# Designing a minibinder against free methionine-R-sulfoxide reductase

A protein surface built mostly from loops poses a mixed chemical problem. Exposed backbone groups and charged side chains lie beside aromatic rings, so a binder must cover the nonpolar patches while replacing the hydrogen bonds that polar groups would otherwise make with water. The site on free methionine-R-sulfoxide reductase considered here was such a surface. All structures and effects on binding were computed, not measured.

Target sequence: MFSFSDNDLQHLPRNLQSLIADDDNLISVLANTSALLNQQLTDINWVGFYLLNAQNILTLGPFQGKIACTRIAVGKGVCGQAVAQNRILRIDNVHQFEGHIACDSASNSEIVLPLHKNGEIIGVLDIDSPHFARFTEQEQTILAECITILEQHLSTLP

Starting binder: MLLKFTPEELAESALDSLEELEKNPNMYPTKEDREKAVRHAEEALRVAEEKGADVAAKIRAHARR

Folding the sequences together gives this model.
Amino acid sequence: MFSFSDNDLQHLPRNLQSLIADDDNLISVLANTSALLNQQLTDINWVGFYLLNAQNILTLGPFQGKIACTRIAVGKGVCGQAVAQNRILRIDNVHQFEGHIACDSASNSEIVLPLHKNGEIIGVLDIDSPHFARFTEQEQTILAECITILEQHLSTLP
Amino acid sequence: MLLKFTPEELAESALDSLEELEKNPNMYPTKEDREKAVRHAEEALRVAEEKGADVAAKIRAHARR
């Protein structure tokens, strides 16, 4: 049984490691990761995963928040651009981002981190906030560490 | 196809953001991070007004809260 306090950015990576260590199912790993991030990040309104399907389209995976787009083409929106560029995109003002897709959240800022398995991109972690510039260098560094933990765990799964 | 903020929704969102920044002066880790958020919210408000939002009315409505 896991019990994590809310609003715990500093311990987020170690909390994630403890949460997923014995979980061998991709869906539950991503679902619980989304729940943990939603619990421990303040002032966000959406957090979840999009996974690339066989046609190279991001499809909605486990998440926390309001109803979202179910499909995002590579190169479209912040999520699709993060895949196309294979890098973290941290957007202080989504209204200035060319090609932004406002699916269902009242978001002003967003961070998207690519997720890899065996060196290949398989999807993204996407986090939205109703505040401008919500995701700072501090959050990006900690979230990148979380992605590394996820990727290492996924490398052990079939 | 996809939903976008109307000018009125953008103005409301920008004002909510500025109000929260006033209530929570330490919301961001650094002064520079806070100033960046303020600049974005103010720019969003200006853009909303240019596109037809009644910003003066929204400022009055926020003052009543």

The 65-residue binder met the target through its N-terminal loop, its first two helices and the loop between them. Each trial mutated the best binder so far, called the incumbent, and mutations were carried forward only when the variant displaced it.

## Trial 1: M27R/A44W

Binder M27, in the connecting loop, lay against target D43 and H131, while A44 in helix 2 touched target F132. Replacing them with arginine and tryptophan was predicted to be strongly deleterious. No reliable binding geometry emerged, so new contacts could not be assigned. Tryptophan may have been too large for a space that had held a methyl group.

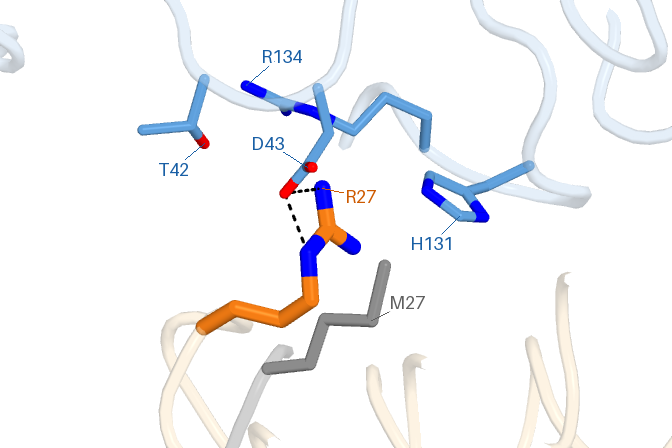
Binder mutation M27R, with the old side chain in gray, the new one in orange, and target T42, D43, H131 and R134 in blue. Each close-up shows one of several predicted models, with close polar atoms joined by dashes; the discussion ignores those that don't recur across predictions.

## Trial 2: A37W/A41F

Two alanines in helix 2 became aromatic: A37, which grazed target F132 and A133, and A41, which rested on F132. The result was a large predicted loss. The variant could not be placed with confidence, possibly because the added rings held the helix away from the target.

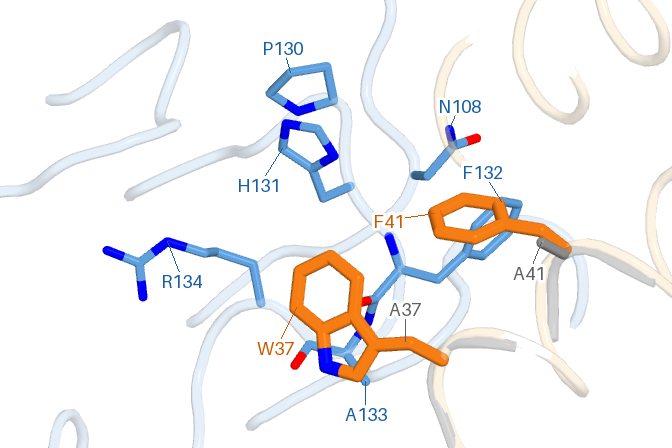
A37W/A41F laid onto the earlier design's pose, near target H131, F132 and A133.

## Trial 3: L10F/E20D

In helix 1, L10 contacted target H95 and E20 contacted target H131. Enlarging the first and shortening the second was predicted to be roughly neutral, and the starting design remained the incumbent. F10 still met H95, and D20 kept its contact with H131 while adding a hydrogen bond to it. That extra bond brought no evident net advantage, perhaps because it competed with water.

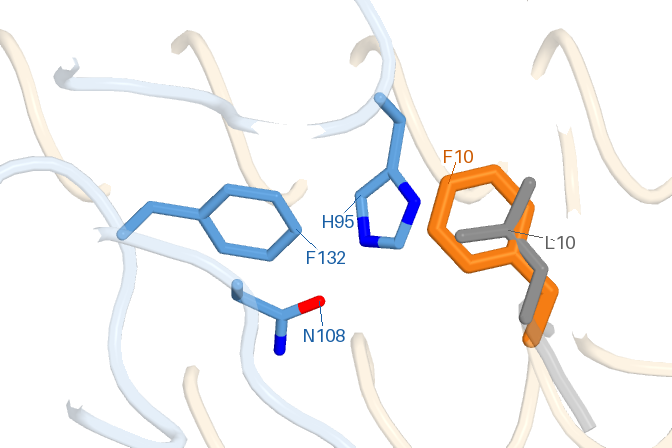
L10F beside target H95, N108 and F132.

## Trial 4: A37Y/H40Y

Tyrosines replaced A37, at the edge of target F132 and A133, and H40, which touched target D92 and F132 and hydrogen-bonded to target N93. The variant underperformed badly in silico and had no well-defined binding mode. As in trial 2, crowding along helix 2 was a plausible cause.

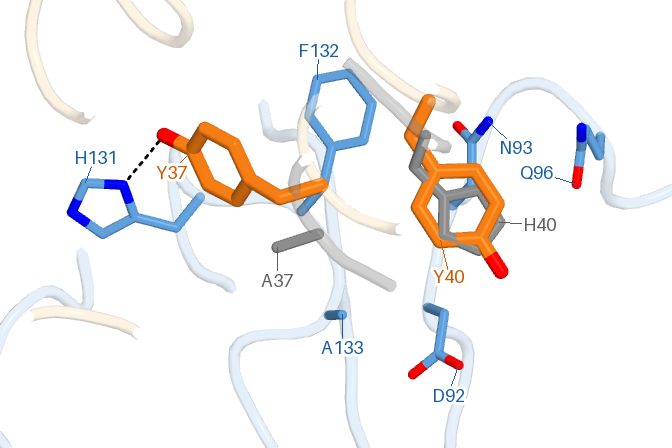
A37Y/H40Y near target D92, N93, F132 and A133.

## Trial 5: L10H/S17K

Histidine replaced L10, the neighbour of target H95, and lysine replaced S17, which sat against target F132. The pair was predicted to weaken binding greatly. Without a trustworthy model of the complex, the cause remained open: either the loss of a nonpolar side chain or a new charge beside F132 could have been costly.

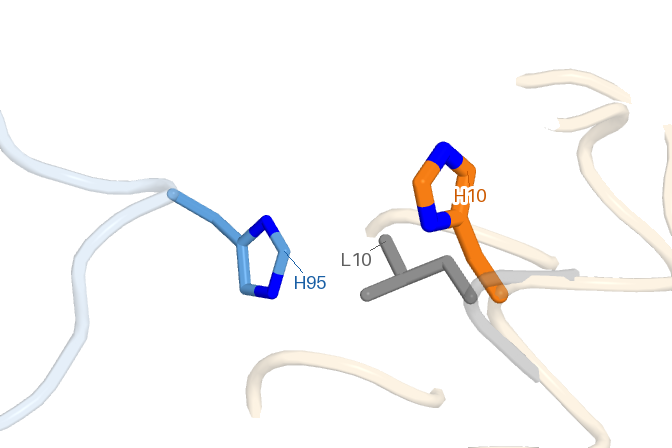
L10H superimposed on the earlier design's pose, next to target H95.

## Trial 6: F5K/S17Q

In the N-terminal loop, F5 lay against target H95 and A106, and in helix 1, S17 touched target F132. With lysine and glutamine in their places, the modelled interface improved, and this variant became the incumbent.

K5 kept the A106 contact and hydrogen-bonded to target N108 and to the backbone of target S105, A106 and S107. Q17 touched target H131 and F132 and bonded to the F132 backbone, while binder E20 exchanged its packing against H131 for a hydrogen bond. Both new side chains carried donors on long, flexible arms, which probably suited the exposed loop backbone, although their contributions could not be separated.

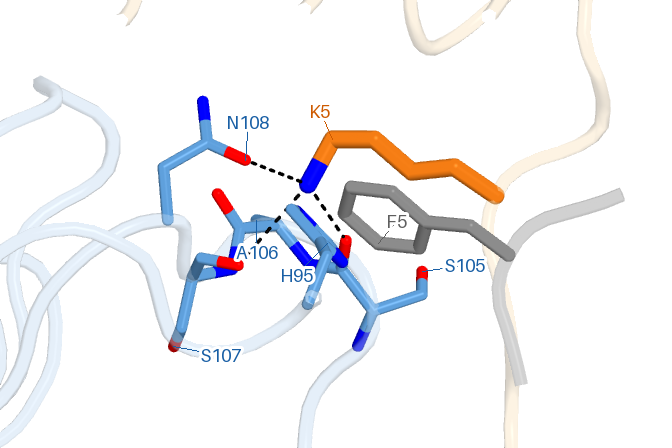
F5K with target H95, S105, A106, S107 and N108.

## Trial 7: K5G/Q17V

K5, bonded to the target's S105–N108 segment, became glycine, and Q17, bonded to the target F132 backbone, became valine. A large predicted loss followed. The binder shifted, G5 made no stable contact, and V17 retained only packing against F132. Neither replacement had a side-chain donor, and contacts gained by binder E20 and H40 apparently could not make up for the missing bonds.

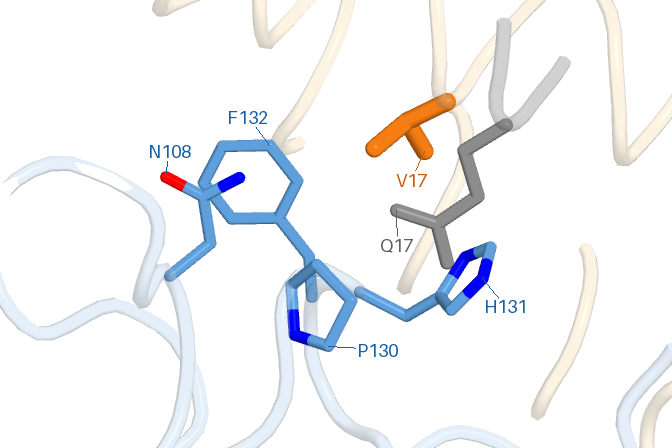
Q17V beside target N108, P130, H131 and F132.

## Trial 8: D33N/A44L

Along helix 2, asparagine replaced D33, which touched target T136, and leucine replaced A44, which touched target F132. The modelled interface deteriorated sharply. Both new residues nevertheless added contacts: N33 bonded to the backbone of target A133, and L44 reached target H95. Elsewhere, however, binder K5 lost its bonds to target A106 and N108, and binder Y28 lost its packing against A133. The local gains may have come at the expense of the overall fit.

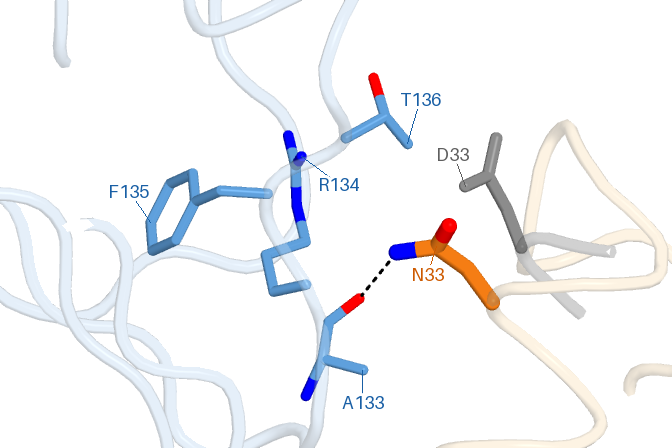
D33N near target A133, R134, F135 and T136.

## Trial 9: L10F/K36A

L10, next to target H95, again became phenylalanine. Alanine replaced K36 of helix 2, which formed a salt bridge with target D92 and touched target A133, although it also lay near the positive target R90. This combination was predicted to be highly deleterious and gave no dependable pose. Because L10F had been tolerated in trial 3, removal of the salt bridge was the likelier cause.

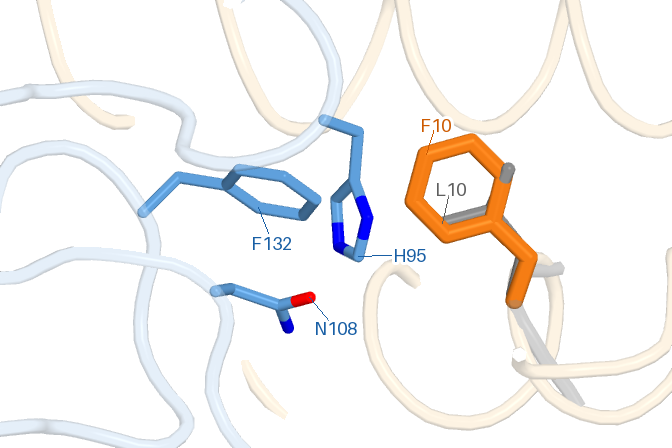
L10F with target H95, N108 and F132.

## Trial 10: L3A/H40L

Alanine replaced L3, a loop residue that only brushed target A102 and S105, and leucine replaced H40, which lay against target D92, N93 and F132. The variant outperformed the incumbent in silico and succeeded it. A3 remained peripheral, while L40 touched D92 and F132 but no longer N93. Leucine may have been a better nonpolar partner for the F132 ring, but the contacts alone did not explain the gain.

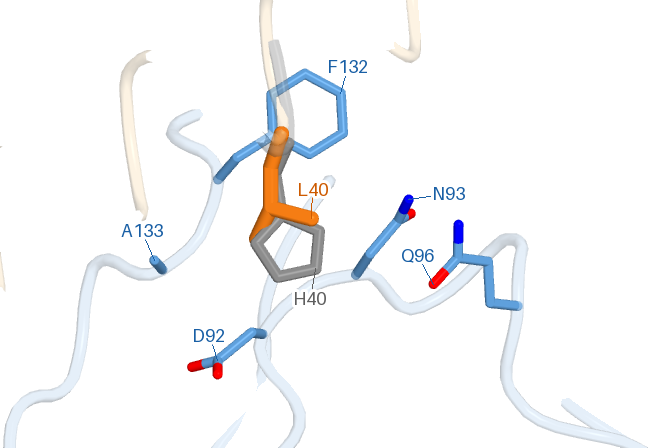
H40L among target D92, N93, Q96, F132 and A133.

## Trial 11: Y28M/A41I

Y28 in the connecting loop hydrogen-bonded to the target F132 backbone and touched target A133 and T136, whereas A41 now only skimmed F132. Substituting methionine and isoleucine left predicted binding about the same, and neither was kept. M28 lost the hydrogen bond and made only faint contacts, and I41 remained marginal to F132. The tyrosine's bond therefore seemed dispensable, unless isoleucine had compensated for it.

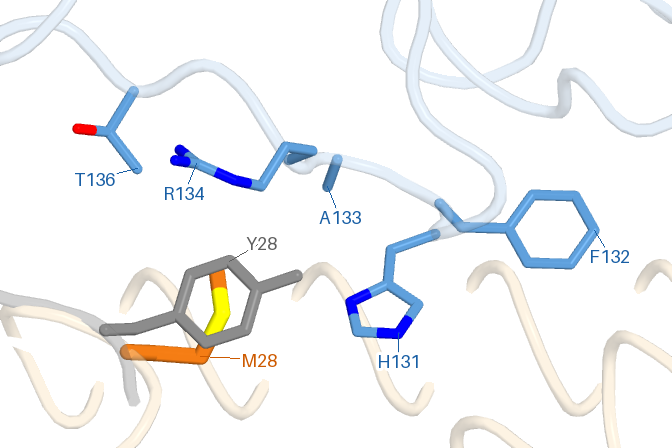
Y28M near target F132, A133 and T136.

## Trial 12: Q17W/M27Q

Tryptophan replaced Q17, which touched target H131 and F132 and bonded to the latter's backbone. Glutamine replaced M27, by now only loosely adjacent to target D43 and H131. The predicted loss was severe, with no credible docking arrangement. The bulky indole may have been unable to fit where glutamine had reached the backbone.

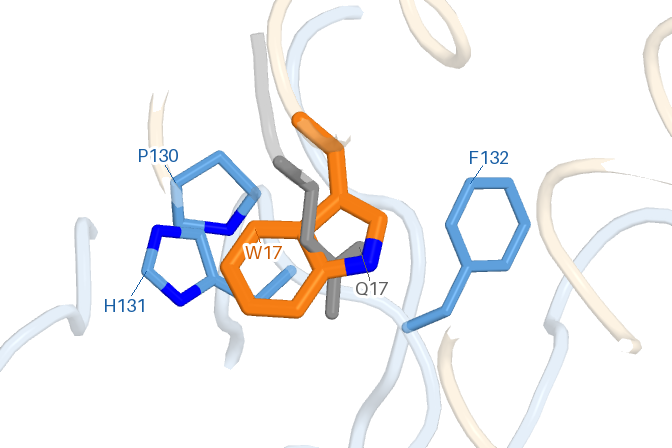
Q17W beside target P130, H131 and F132.

## Trial 13: P29V/K36E

Valine replaced P29, a loop residue resting on target T136 and Q138, and glutamate replaced K36, the salt-bridge partner of target D92. These mutations were predicted to weaken binding markedly. V29 kept only a glancing contact with Q138, and E36 placed a negative charge near D92. Turning attraction into repulsion probably contributed, as may the loss of proline's rigidity.

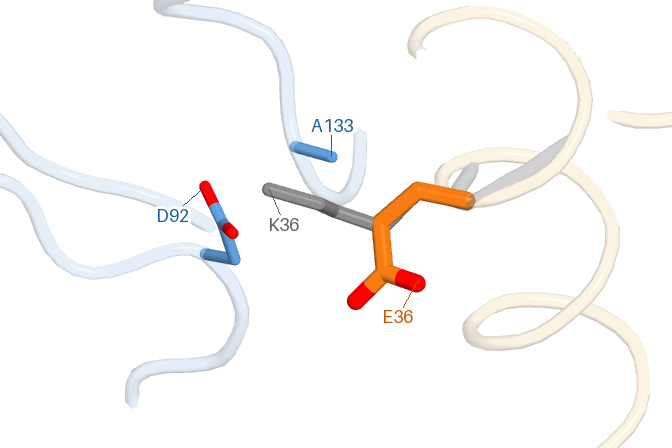
K36E with target D92 and A133.

## Trial 14: L2F/K36E

The same charge reversal opposite target D92 was paired with phenylalanine in place of L2, which lay along target I101, A102 and C103. Again the modelled interface deteriorated greatly. F2 touched only A102, and E36 once more faced the D92 carboxylate. Two losses sharing K36E supported repulsion as an explanation, although neither isolated it.

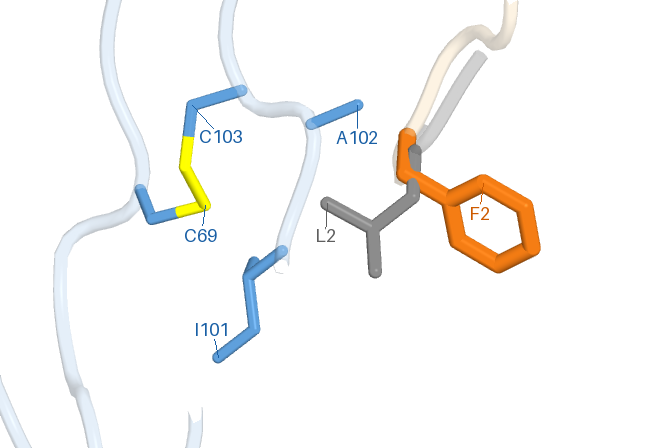
L2F near target C69, I101, A102 and C103.

## Trial 15: Q17S/L40H

Two positions reverted to their starting residues: Q17, bonded to the target F132 backbone, and L40, in contact with target D92 and F132. The variant underperformed by a wide margin in silico. S17 touched F132 but lost the backbone bond and the contact with target H131, while H40 regained contact with target N93. Binder K5 also lost its bond to target A106. Serine was probably too short to reach the backbone, though either reversion could have mattered.

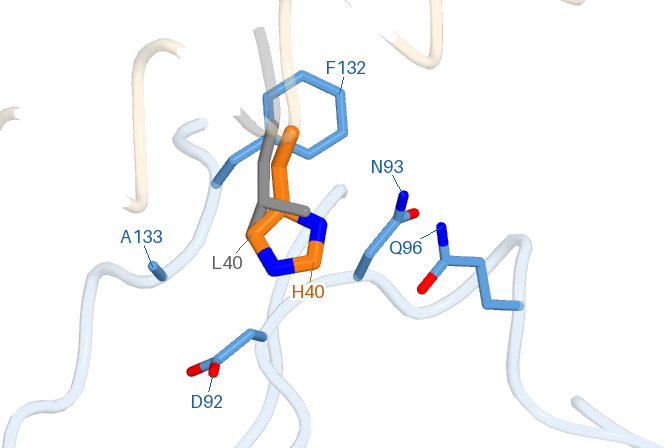
L40H beside target D92, N93, Q96 and F132.

## Trial 16: D33Q/K36N

Neutral amides replaced D33, against target T136, and K36, paired with target D92. The change was predicted to be deleterious, though less so than the earlier variants at position 36. Q33 added a hydrogen bond to target Q138 and N36 formed one with D92, while binder P29 lost contact with T136. A neutral hydrogen bond may have been only a partial substitute for the salt bridge.

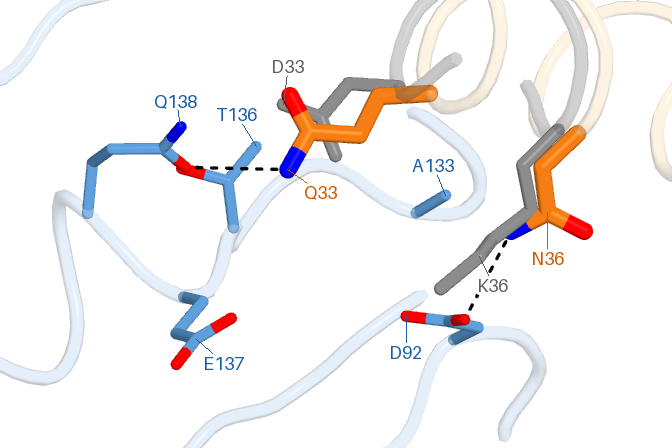
D33Q/K36N with target D92, A133, T136 and Q138.

## Trial 17: A14F/A44W

A14 in helix 1 lightly touched target F132, and A44 in helix 2 sat directly against it. Introducing phenylalanine and tryptophan produced a large predicted loss and left the binder's placement uncertain. Every variant enlarging A44 had now fared poorly, suggesting limited room there, although each carried a second mutation.

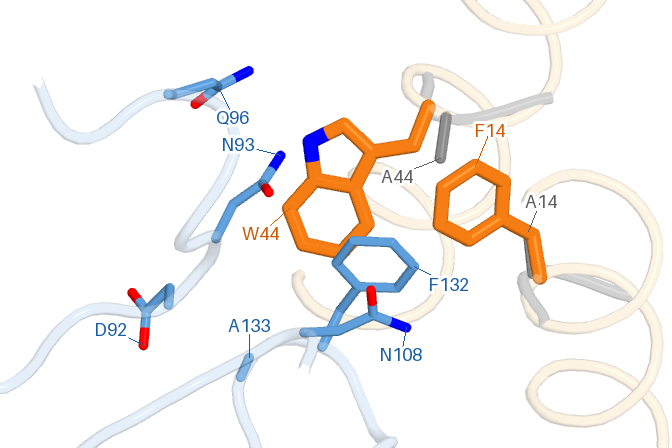
A14F/A44W overlaid on the earlier design's pose, near target N93, Q96, N108 and F132.

## Trial 18: L2K/Q17H

Lysine replaced L2, which contacted target I101, A102 and C103, and histidine replaced Q17, which touched target H131 and bonded to the target F132 backbone. The pair was predicted to strengthen binding, and the variant became the incumbent.

K2 lay along target C103, D104 and S105 and hydrogen-bonded to the backbone of the first two. H17 preserved glutamine's packing and backbone bond, and binder E20 regained packing against H131. As in trial 6, a lysine had found loop backbone in place of a nonpolar contact. This plausibly helped, though histidine may also have contributed.

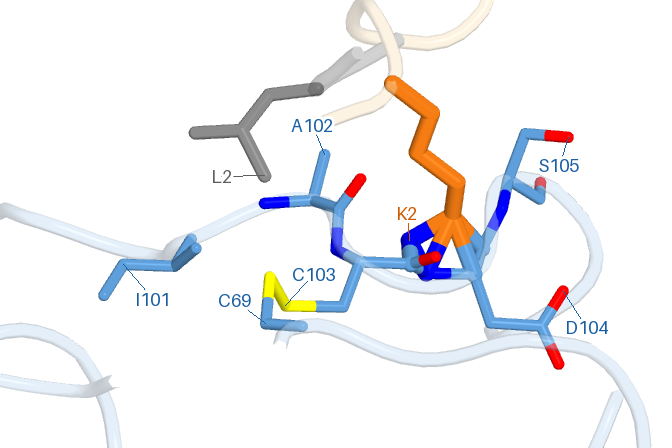
L2K alongside target I101, A102, C103, D104 and S105.

## The resulting design

The best design came from trial 18 and carried L2K/L3A/F5K/S17H/H40L relative to the start. It far outperformed the starting binder in silico, and its interface was predicted with confidence.

Final binder: MKAKKTPEELAESALDHLEELEKNPNMYPTKEDREKAVRLAEEALRVAEEKGADVAAKIRAHARR

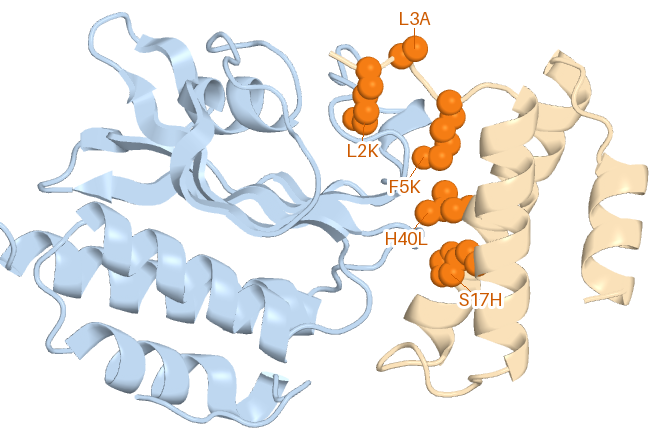
The final complex, with the target in pale blue, the binder in pale orange and the side chains that differ from the start as orange spheres.

## What this target wants from a binder

The predictions favored side chains able to hydrogen-bond to the target's loop backbone. Lysine at binder position 2 reached target C103 and D104, lysine at position 5 engaged the target's S105–N108 segment, and glutamine or histidine at position 17 reached the backbone of target F132.

Around the F132 ring, the favored surface was compact and nonpolar, with leucine at binder position 40 and alanine at 37 and 44. Position 41 accommodated alanine or, in one variant, isoleucine. Opposite target D92, the models preferred lysine at binder position 36, despite the nearby target R90. There appeared to be some latitude at binder positions 10, 20 and 28, where phenylalanine, aspartate and methionine, respectively, occurred in neutral variants.

The predictions disfavored designs with large aromatic residues crowded around target F132, designs lacking the backbone bonds from binder positions 5 and 17, and designs that removed or reversed the positive charge at position 36. Because mutations were always made in pairs, these preferences for individual positions remained inferences.